# A nanobody against a cyanobacterial endonuclease-like protein

The surface this nanobody covers combines a largely hydrophobic patch, built from helices, a strand and loops, with a neighbouring loop that offers acidic side chains and exposed backbone. It belongs to a putative restriction endonuclease domain-containing protein from Cyanobacteriota.

Target: MVQAPTQTLTLEEFLKLPETKPASEYIDGEIIQKPMPQGKHSKLQGKLVTTINNIVEEQKIALAFPELRCTFGGRSIVPDVVVFAWERIPLDESGDIANVFAAAPDWTIEILSPDQSQTKVTGKILHCLKYGTKLGWLVDPDEKSVLVYPPGQQPELLEQPEDVLPVPDLVKDFRLTVGDLFGWLRII

Starting nanobody: QVQLQESGGGLVQAGGSLTLSCAVSGLISRIYGSGWFRQAPGKEREFVAAISWSGGSTYYTDSVKGRFTISRDNAKNTVFLQMNSLKPEDTAVYYCAALNFALVDPETFKLFAKYWGQGTQVTVSS

Computed backbone of the complex, before any changes:
Amino acid sequence: MVQAPTQTLTLEEFLKLPETKPASEYIDGEIIQKPMPQGKHSKLQGKLVTTINNIVEEQKIALAFPELRCTFGGRSIVPDVVVFAWERIPLDESGDIANVFAAAPDWTIEILSPDQSQTKVTGKILHCLKYGTKLGWLVDPDEKSVLVYPPGQQPELLEQPEDVLPVPDLVKDFRLTVGDLFGWLRII
Amino acid sequence: QVQLQESGGGLVQAGGSLTLSCAVSGLISRIYGSGWFRQAPGKEREFVAAISWSGGSTYYTDSVKGRFTISRDNAKNTVFLQMNSLKPEDTAVYYCAALNFALVDPETFKLFAKYWGQGTQVTVSS
């Protein structure tokens, strides 16, 4: 059954609306509000950003951003973690990081929440890949697995603790196993 | 500041060719993409073509694919639109535009283009 849109909003009209908490996304005429992050989601999101940036930032290789709005390909999405190569980070007139990111990230990471549609989250990763993203991760804290989406290839499910998670070439020195990733949830 | 200056417009017979140029000057280190829009009388400005300054990727609206070619001369910071097989419906004022962020698709170019030229008239007679 196809649900008729309640209003024909354009991407431009969506971008003029006030931001919501949690953030809303624009996908094919539909506004979708993200679920409120919970403990596992928040811990993984924060640790991924800090761990990636500890490796890439000082050498000006790339930056990881949490909860960053990226607008491209007719959509406006807010992935849980995005990584941009240093040269692809937009600057404002003062030379600071710009507020508007109108491009697909080099690496997109989505962390499933209990109330989230896996199909819609997967669709966000596929949209990124269509517009130049080099790698996507779909992290499932409940199953302790990562579905890895390389461009132009079948996705790979990694669920053994010793499995090494693929990363984009630009961050080769970042090495993490599935066990390492989900071990961040254990604090005892 | 970034300034854009178009040239190369004019009157041409249907089936003919023109090359538009857009000279980009000023703070060009902030430019990541550029391209062309056009506006026919009484119509909205529409996207024509764009080129990424980082990867060289090109984009075209459907009505000009195969007839128009966008290119860039990095040494002169000049963007060209080669227009072949011109039709009366190509008649419009053509505007050069530029972006201060990475170019990935025409819709974001349309929404976020920051710098604009003054336009050059192209008239295609039947």

Numbering runs sequentially along each chain, without an antibody scheme. The binder's CDR3 lies across the patch, which includes target Leu11, Leu15, Val100, Ala102 and Tyr131, while CDR1 meets the target loop around Leu91. All structures and binding outcomes here are computed, and none is measured at the bench. Each step changes the binder, starting from the baseline, the best design so far.

## CDR1 and the edge of the patch

Q: Does changing Ser29 to Phe make a stronger binder or a weaker one?

A: A weaker one, by prediction. This CDR1 serine has no steady target contact, and with phenylalanine the binder cannot be placed reliably, so the contacts offer no explanation. Serine stays.

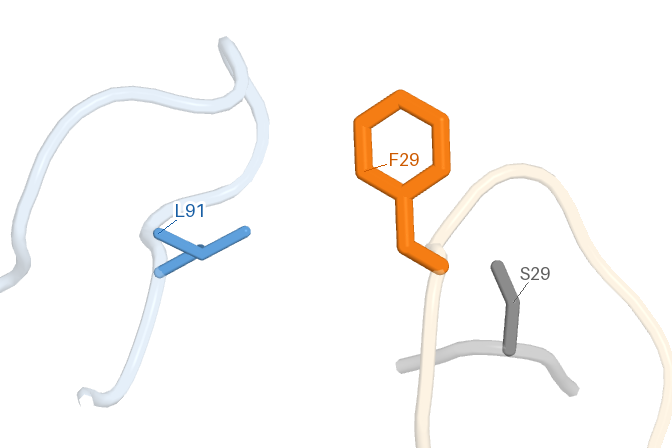
Ser29 to Phe beside target Leu91, with the old side chain gray, the new one orange and target residues blue. Here and below, any dashes link polar atoms that lie close in one sampled model; the text follows the consensus of the predictions, so the two can differ.

Q: In which direction do Ile28 to Thr and Ala102 to Glu together push binding?

A: Upward, in the prediction. Position 28 in CDR1 has no steady contact before or after. The binder's Ala102 in CDR3 grazes target Ala102 and Ala103, while glutamate finds no lasting partner. Binder Arg30 gains a hydrogen bond to the backbone of target Trp86, so the benefit may be indirect. Neither change can be credited alone, and both enter the baseline.

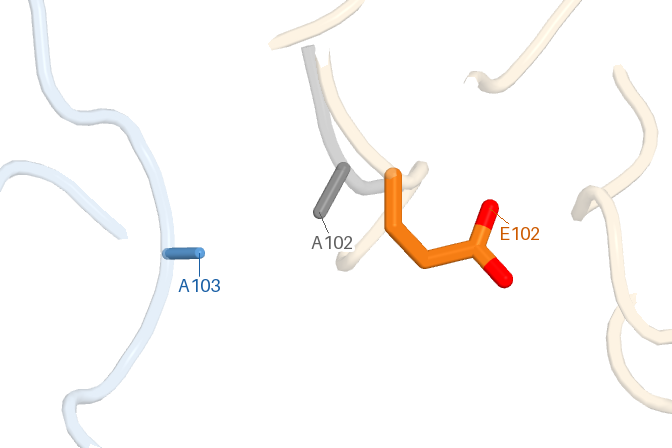
Binder Ala102 to Glu, beside target Ala103.

## CDR3 on the hydrophobic patch

Q: Is the binder improved by Phe112 to Tyr?

A: It appears not; predicted binding worsens. Phe112 nestles against target Leu15, Thr71, Val100 and Ala102, whereas the tyrosine variant has no dependable placement. An added hydroxyl is probably costly to bury in such nonpolar surroundings. Phenylalanine stays.

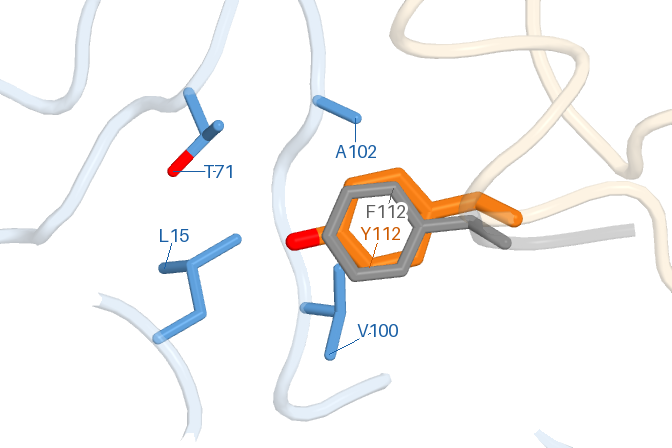
Phe112 to Tyr, with target Leu15, Thr71, Val100 and Ala102.

Q: Suppose we can afford only variants that improve binding. Does Thr108 to Gly qualify?

A: It doesn't; computed binding goes down. Threonine rests against target Phe72 and Ala102, and glycine gives up that packing, the likely cause. Elsewhere, binder Thr28, Ser29 and Tyr115 gain contacts with the target loop while Arg30 leaves target Leu91. Thr108 is kept.

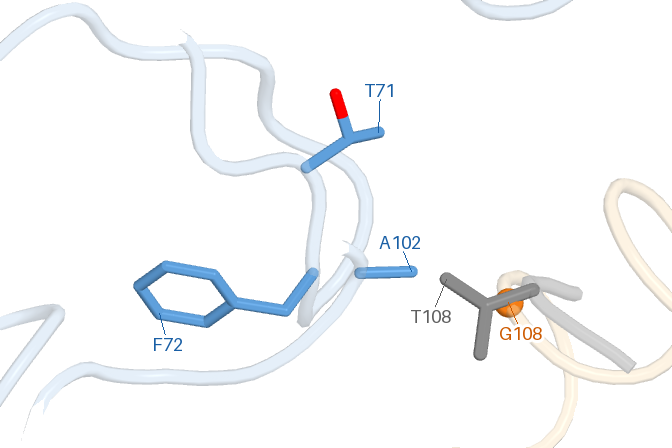
Thr108 to Gly, with target Thr71, Phe72 and Ala102.

Q: Is Val104 to Ala positive, negative or null for affinity?

A: Null, as predicted here. Valine sits against target Ala103 and Tyr131; alanine only brushes these, along with target Phe72 and Ala102. Binder Asp105 picks up packing against Tyr131, which may compensate. The baseline keeps valine.

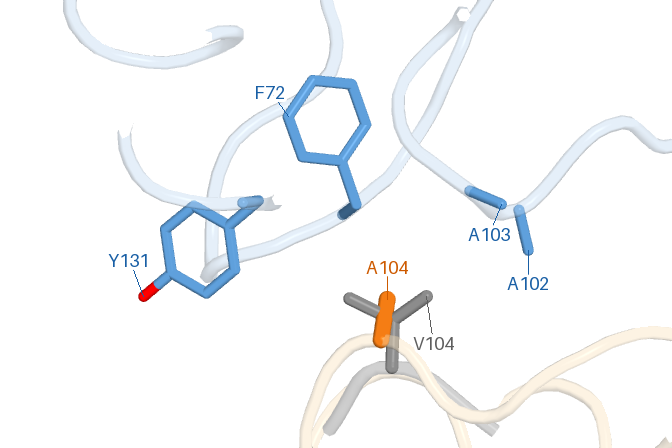
Val104 to Ala, with target Phe72, Ala102, Ala103 and Tyr131.

## Where the target loop meets the patch

Q: Would Arg30 to Thr with Tyr115 to Gly bind any differently from the baseline?

A: Yes, far more weakly, as modelled. Arg30 bonds to the backbone of target Trp86 and leans on Leu91, while Tyr115 in CDR3 skims target Leu91 and Glu93. The variant yields no trustworthy complex. Threonine lacks arginine's reach, but either change could contribute, and neither is kept.

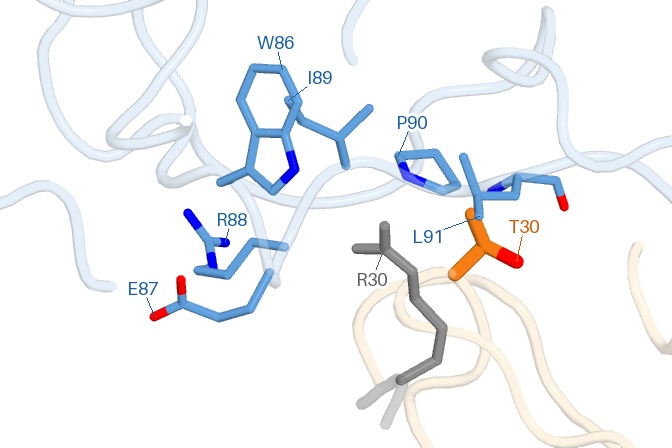
Arg30 to Thr, laid onto the earlier design's pose, with target Trp86, Glu87, Arg88, Ile89, Pro90 and Leu91.

Q: Which better describes Phe101 to Trp with Tyr115 to Ser: stronger or weaker?

A: Neither; predicted binding is equivalent. Phe101 in CDR3 lies against target Pro90 and Ala102, and the larger tryptophan also reaches Val100. Serine drops tyrosine's light contacts, and binder Arg30 loses its hold on target Trp86 and Leu91. Gains and losses may cancel, or each may matter little. The baseline stands.

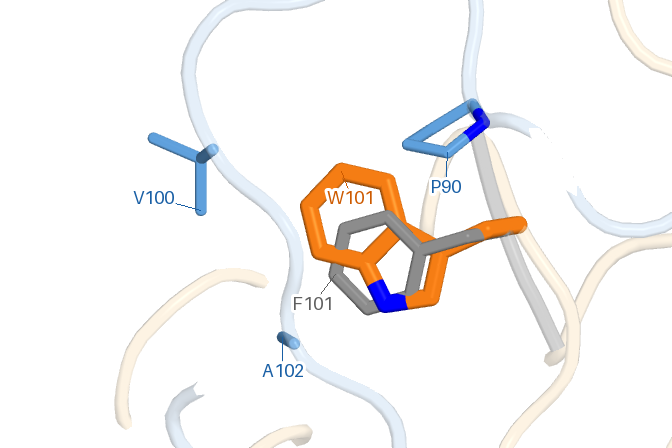
Phe101 to Trp, with target Pro90, Val100 and Ala102.

Q: Which way does Arg30 to Tyr move binding?

A: Sharply downward, by computation. Arginine's contacts with target Trp86 and Leu91 give way to an uncertain placement of the whole binder. The previous step loses those contacts without net cost, so they are not the full explanation. Arginine's charge or flexibility may suit this acidic loop better than tyrosine or threonine does. Arg30 stays.

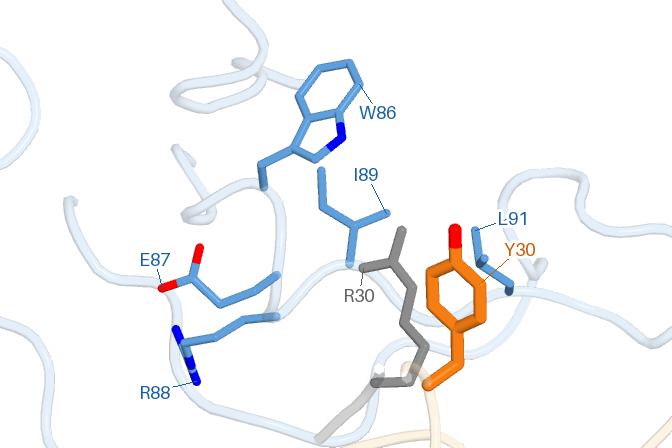
Arg30 to Tyr, laid onto the earlier design's pose, with target Trp86, Glu87, Arg88, Ile89 and Leu91.

Q: Do Ile31 to Thr and Val104 to Phe improve the binder?

A: It appears not; modelled binding is far worse. In the baseline, Ile31 presses against target Glu87, and Val104 against target Ala103 and Tyr131. The variant has no reliable fit. Threonine may weaken the CDR1 packing, or phenylalanine may crowd the patch; this pair cannot tell us which. Both are dropped.

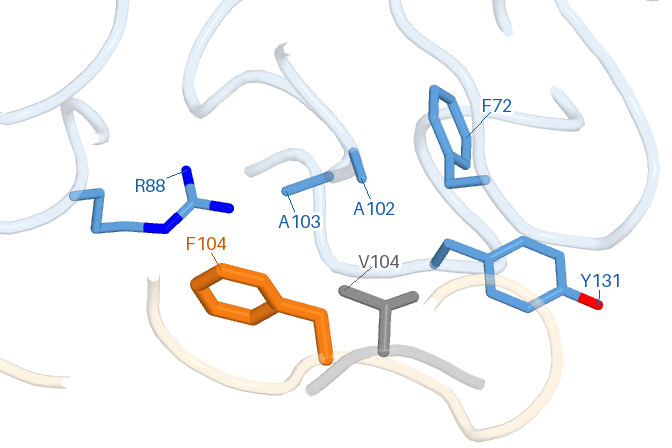
Val104 to Phe, with target Phe72, Arg88, Ala102, Ala103 and Tyr131.

Q: With a budget for improvements only, does Ser29 to Phe qualify on the present baseline?

A: It doesn't; predicted binding is flat. Neither residue holds a steady target contact, though binder Arg30 loses its bond to target Trp86. A change that hurts the starting design is thus tolerated here. Serine remains.

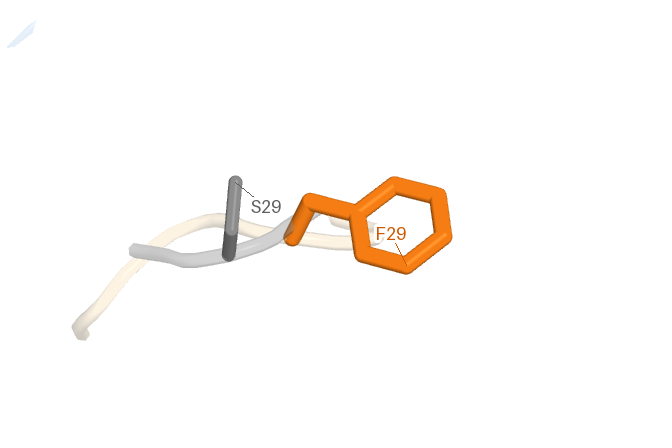
Ser29 to Phe, with no target residue close enough to be drawn.

## Along CDR3

Q: How would you rate Glu107 to Leu for affinity: positive, negative or null?

A: Most likely null, going by the prediction. Either side chain lies against target Leu11, suggesting that this contact needs no charge. Binder Thr28 and Ser29 gain hydrogen bonds to the backbone of target Asp92 and Leu91, respectively, while Arg30 comes away from Leu91. Glutamate is retained.

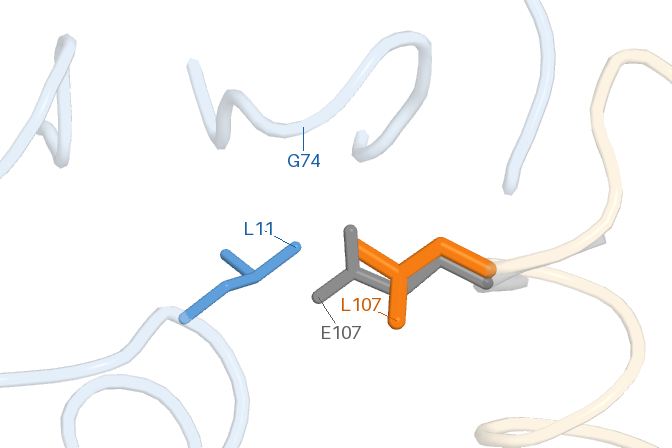
Glu107 to Leu, with target Leu11 and Gly74.

Q: Would Val104 to Tyr with Phe112 to Gly alter binding?

A: Yes, it is predicted to be much weaker. Val104 and Phe112 both pack into the patch, and no convincing complex emerges without them. Glycine removes the ring that covers target Leu15 and Val100, while tyrosine may be too bulky beside target Ala103 and Tyr131. Their effects cannot be separated, and neither is kept.

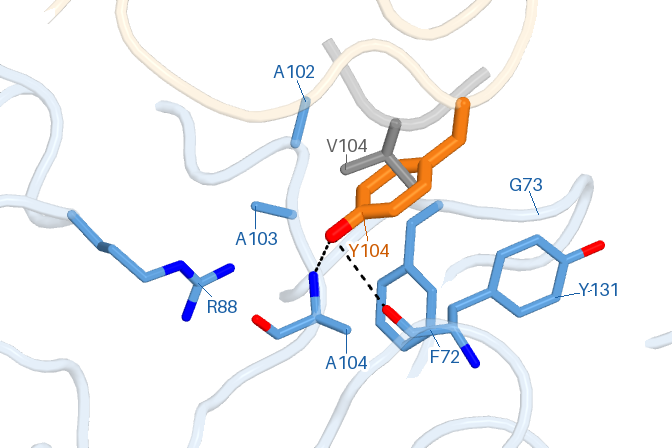
Val104 to Tyr, with target Phe72, Gly73, Arg88, Ala102, Ala103, Ala104 and Tyr131.

Q: Is the Phe101 to Gly variant a stronger binder than the baseline, or a weaker one?

A: A far stronger one, by prediction. Glycine gives up the packing against target Pro90 and Ala102 and makes no steady contact itself. Binder Ile31 now reaches target Arg88, Thr28 and Ser29 bond to the target loop's backbone, and Arg30 leaves target Leu91. Those bonds also appear with Glu107 to Leu, without benefit, so they hardly explain the gain alone. Perhaps removing the ring, or freeing the backbone, lets the binder's loops settle better. Gly101 joins the baseline.

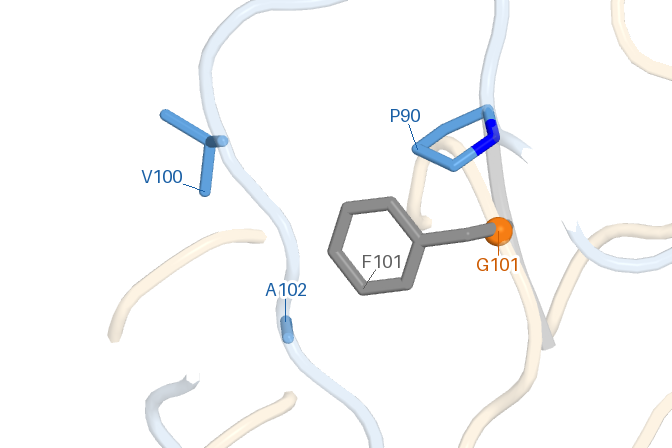
Phe101 to Gly, with target Pro90, Val100 and Ala102.

Q: On this baseline, where does Val104 to Ala push binding?

A: Nowhere; computed binding stays put. Valine now packs against target Phe72 as well as Ala103 and Tyr131, while alanine only grazes these and target Ala102. Again, close packing here seems dispensable. Valine stays.

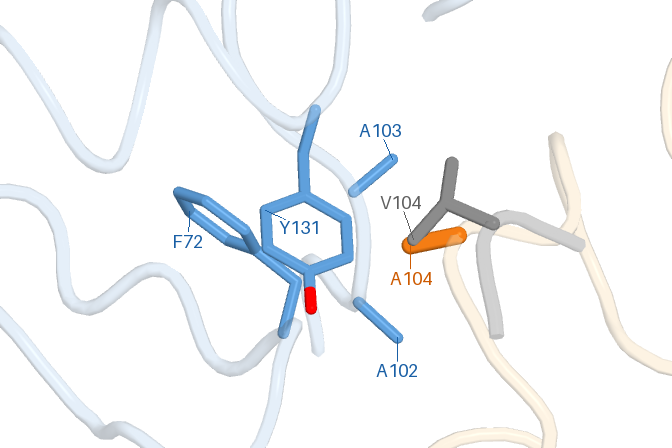
Val104 to Ala, beside target Phe72, Ala102, Ala103 and Tyr131.

## CDR1 and the target loop

Q: With Gly101 in place, is the binder improved by Ser29 to Phe?

A: It appears not; predicted binding falls. Serine now donates or accepts a hydrogen bond at the backbone of target Leu91, which phenylalanine merely brushes. Losing that bond plausibly outweighs a new one from binder Thr108 to the backbone of target Gly73. Serine is kept.

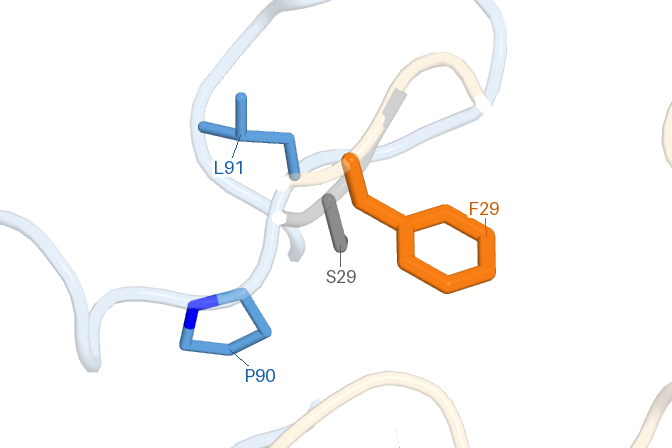
Ser29 to Phe, with target Pro90 and Leu91.

Q: If only improvements earn a place, does Gly33 to Ala get one?

A: It doesn't; modelled binding goes down. Neither residue contacts the target steadily, but binder Ser29 loses its bond to target Leu91. The added methyl group may disturb the shape of CDR1. Glycine remains.

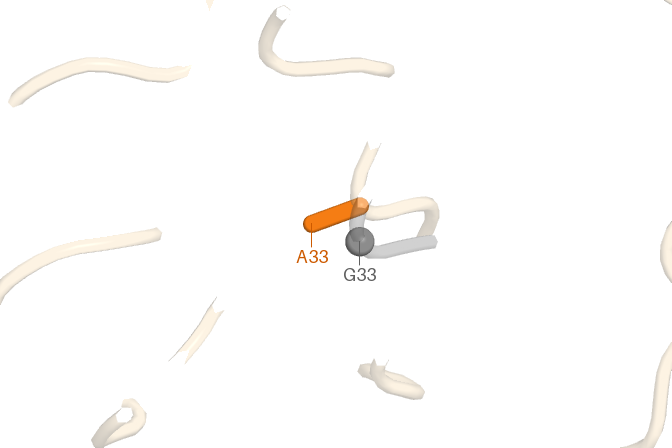
Gly33 to Ala, with no target residue near enough to be drawn.

Q: Is Thr28 to Arg positive, negative or null for affinity?

A: Most likely positive, on the prediction. Threonine bonds to the backbone of target Asp92 and rests against Glu93. Arginine lies along target Leu91 and Glu93 and bonds to the Glu93 backbone instead. Its length probably adds packing, and its charge may complement the acidic loop. Arg28 is carried forward.

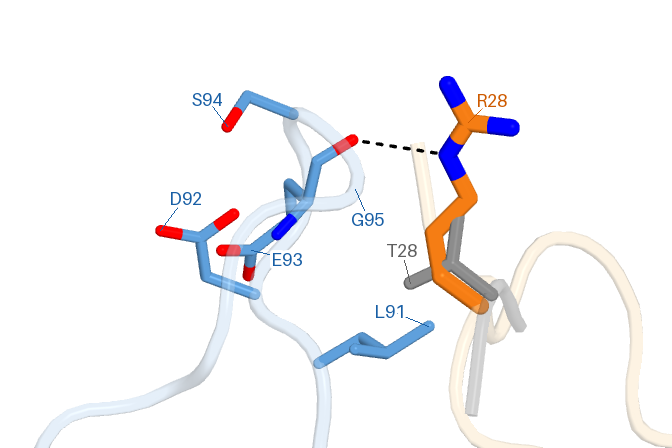
Thr28 to Arg, with target Leu91, Asp92, Glu93, Ser94 and Gly95.

## The whole interface

The best design carries Ile28 to Arg, Phe101 to Gly and Ala102 to Glu. It is predicted to bind far better than the start, with a confidently modelled interface.

Final nanobody: QVQLQESGGGLVQAGGSLTLSCAVSGLRSRIYGSGWFRQAPGKEREFVAAISWSGGSTYYTDSVKGRFTISRDNAKNTVFLQMNSLKPEDTAVYYCAALNGELVDPETFKLFAKYWGQGTQVTVSS

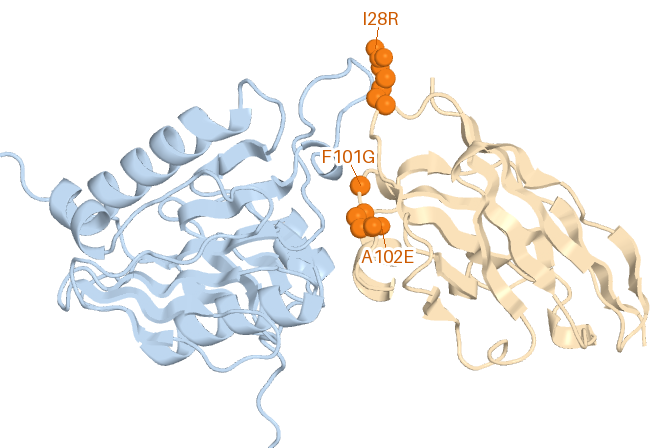
The final complex, with the target pale blue, the binder pale orange and side chains that differ from the start as orange spheres.

On the hydrophobic patch, the predictions favor binder Phe112 against target Leu15, Thr71, Val100 and Ala102, and Thr108 against target Phe72 and Ala102. Binder position 104 accepts a small nonpolar side chain, valine or alanine. Binder Asp105 and Leu111 also contact this region, though neither is varied.

Along the target loop, they favor a long, positive side chain at binder position 28, a small hydrogen-bonding serine at 29, and glycine at 33 and 101. Binder Ile31 packs against target Glu87 and Arg88, while Asn100 and Tyr115 bond to target Leu91 and Glu93, respectively. Arg30 appears worth keeping, although it is not among the final design's main contacts.

The predictions disfavor tyrosine at binder position 30 or 112, glycine at 108 and alanine at 33, and phenylalanine at 29 never helps. Aromatic rings at 104 are suspect too, though they are tried only alongside other changes.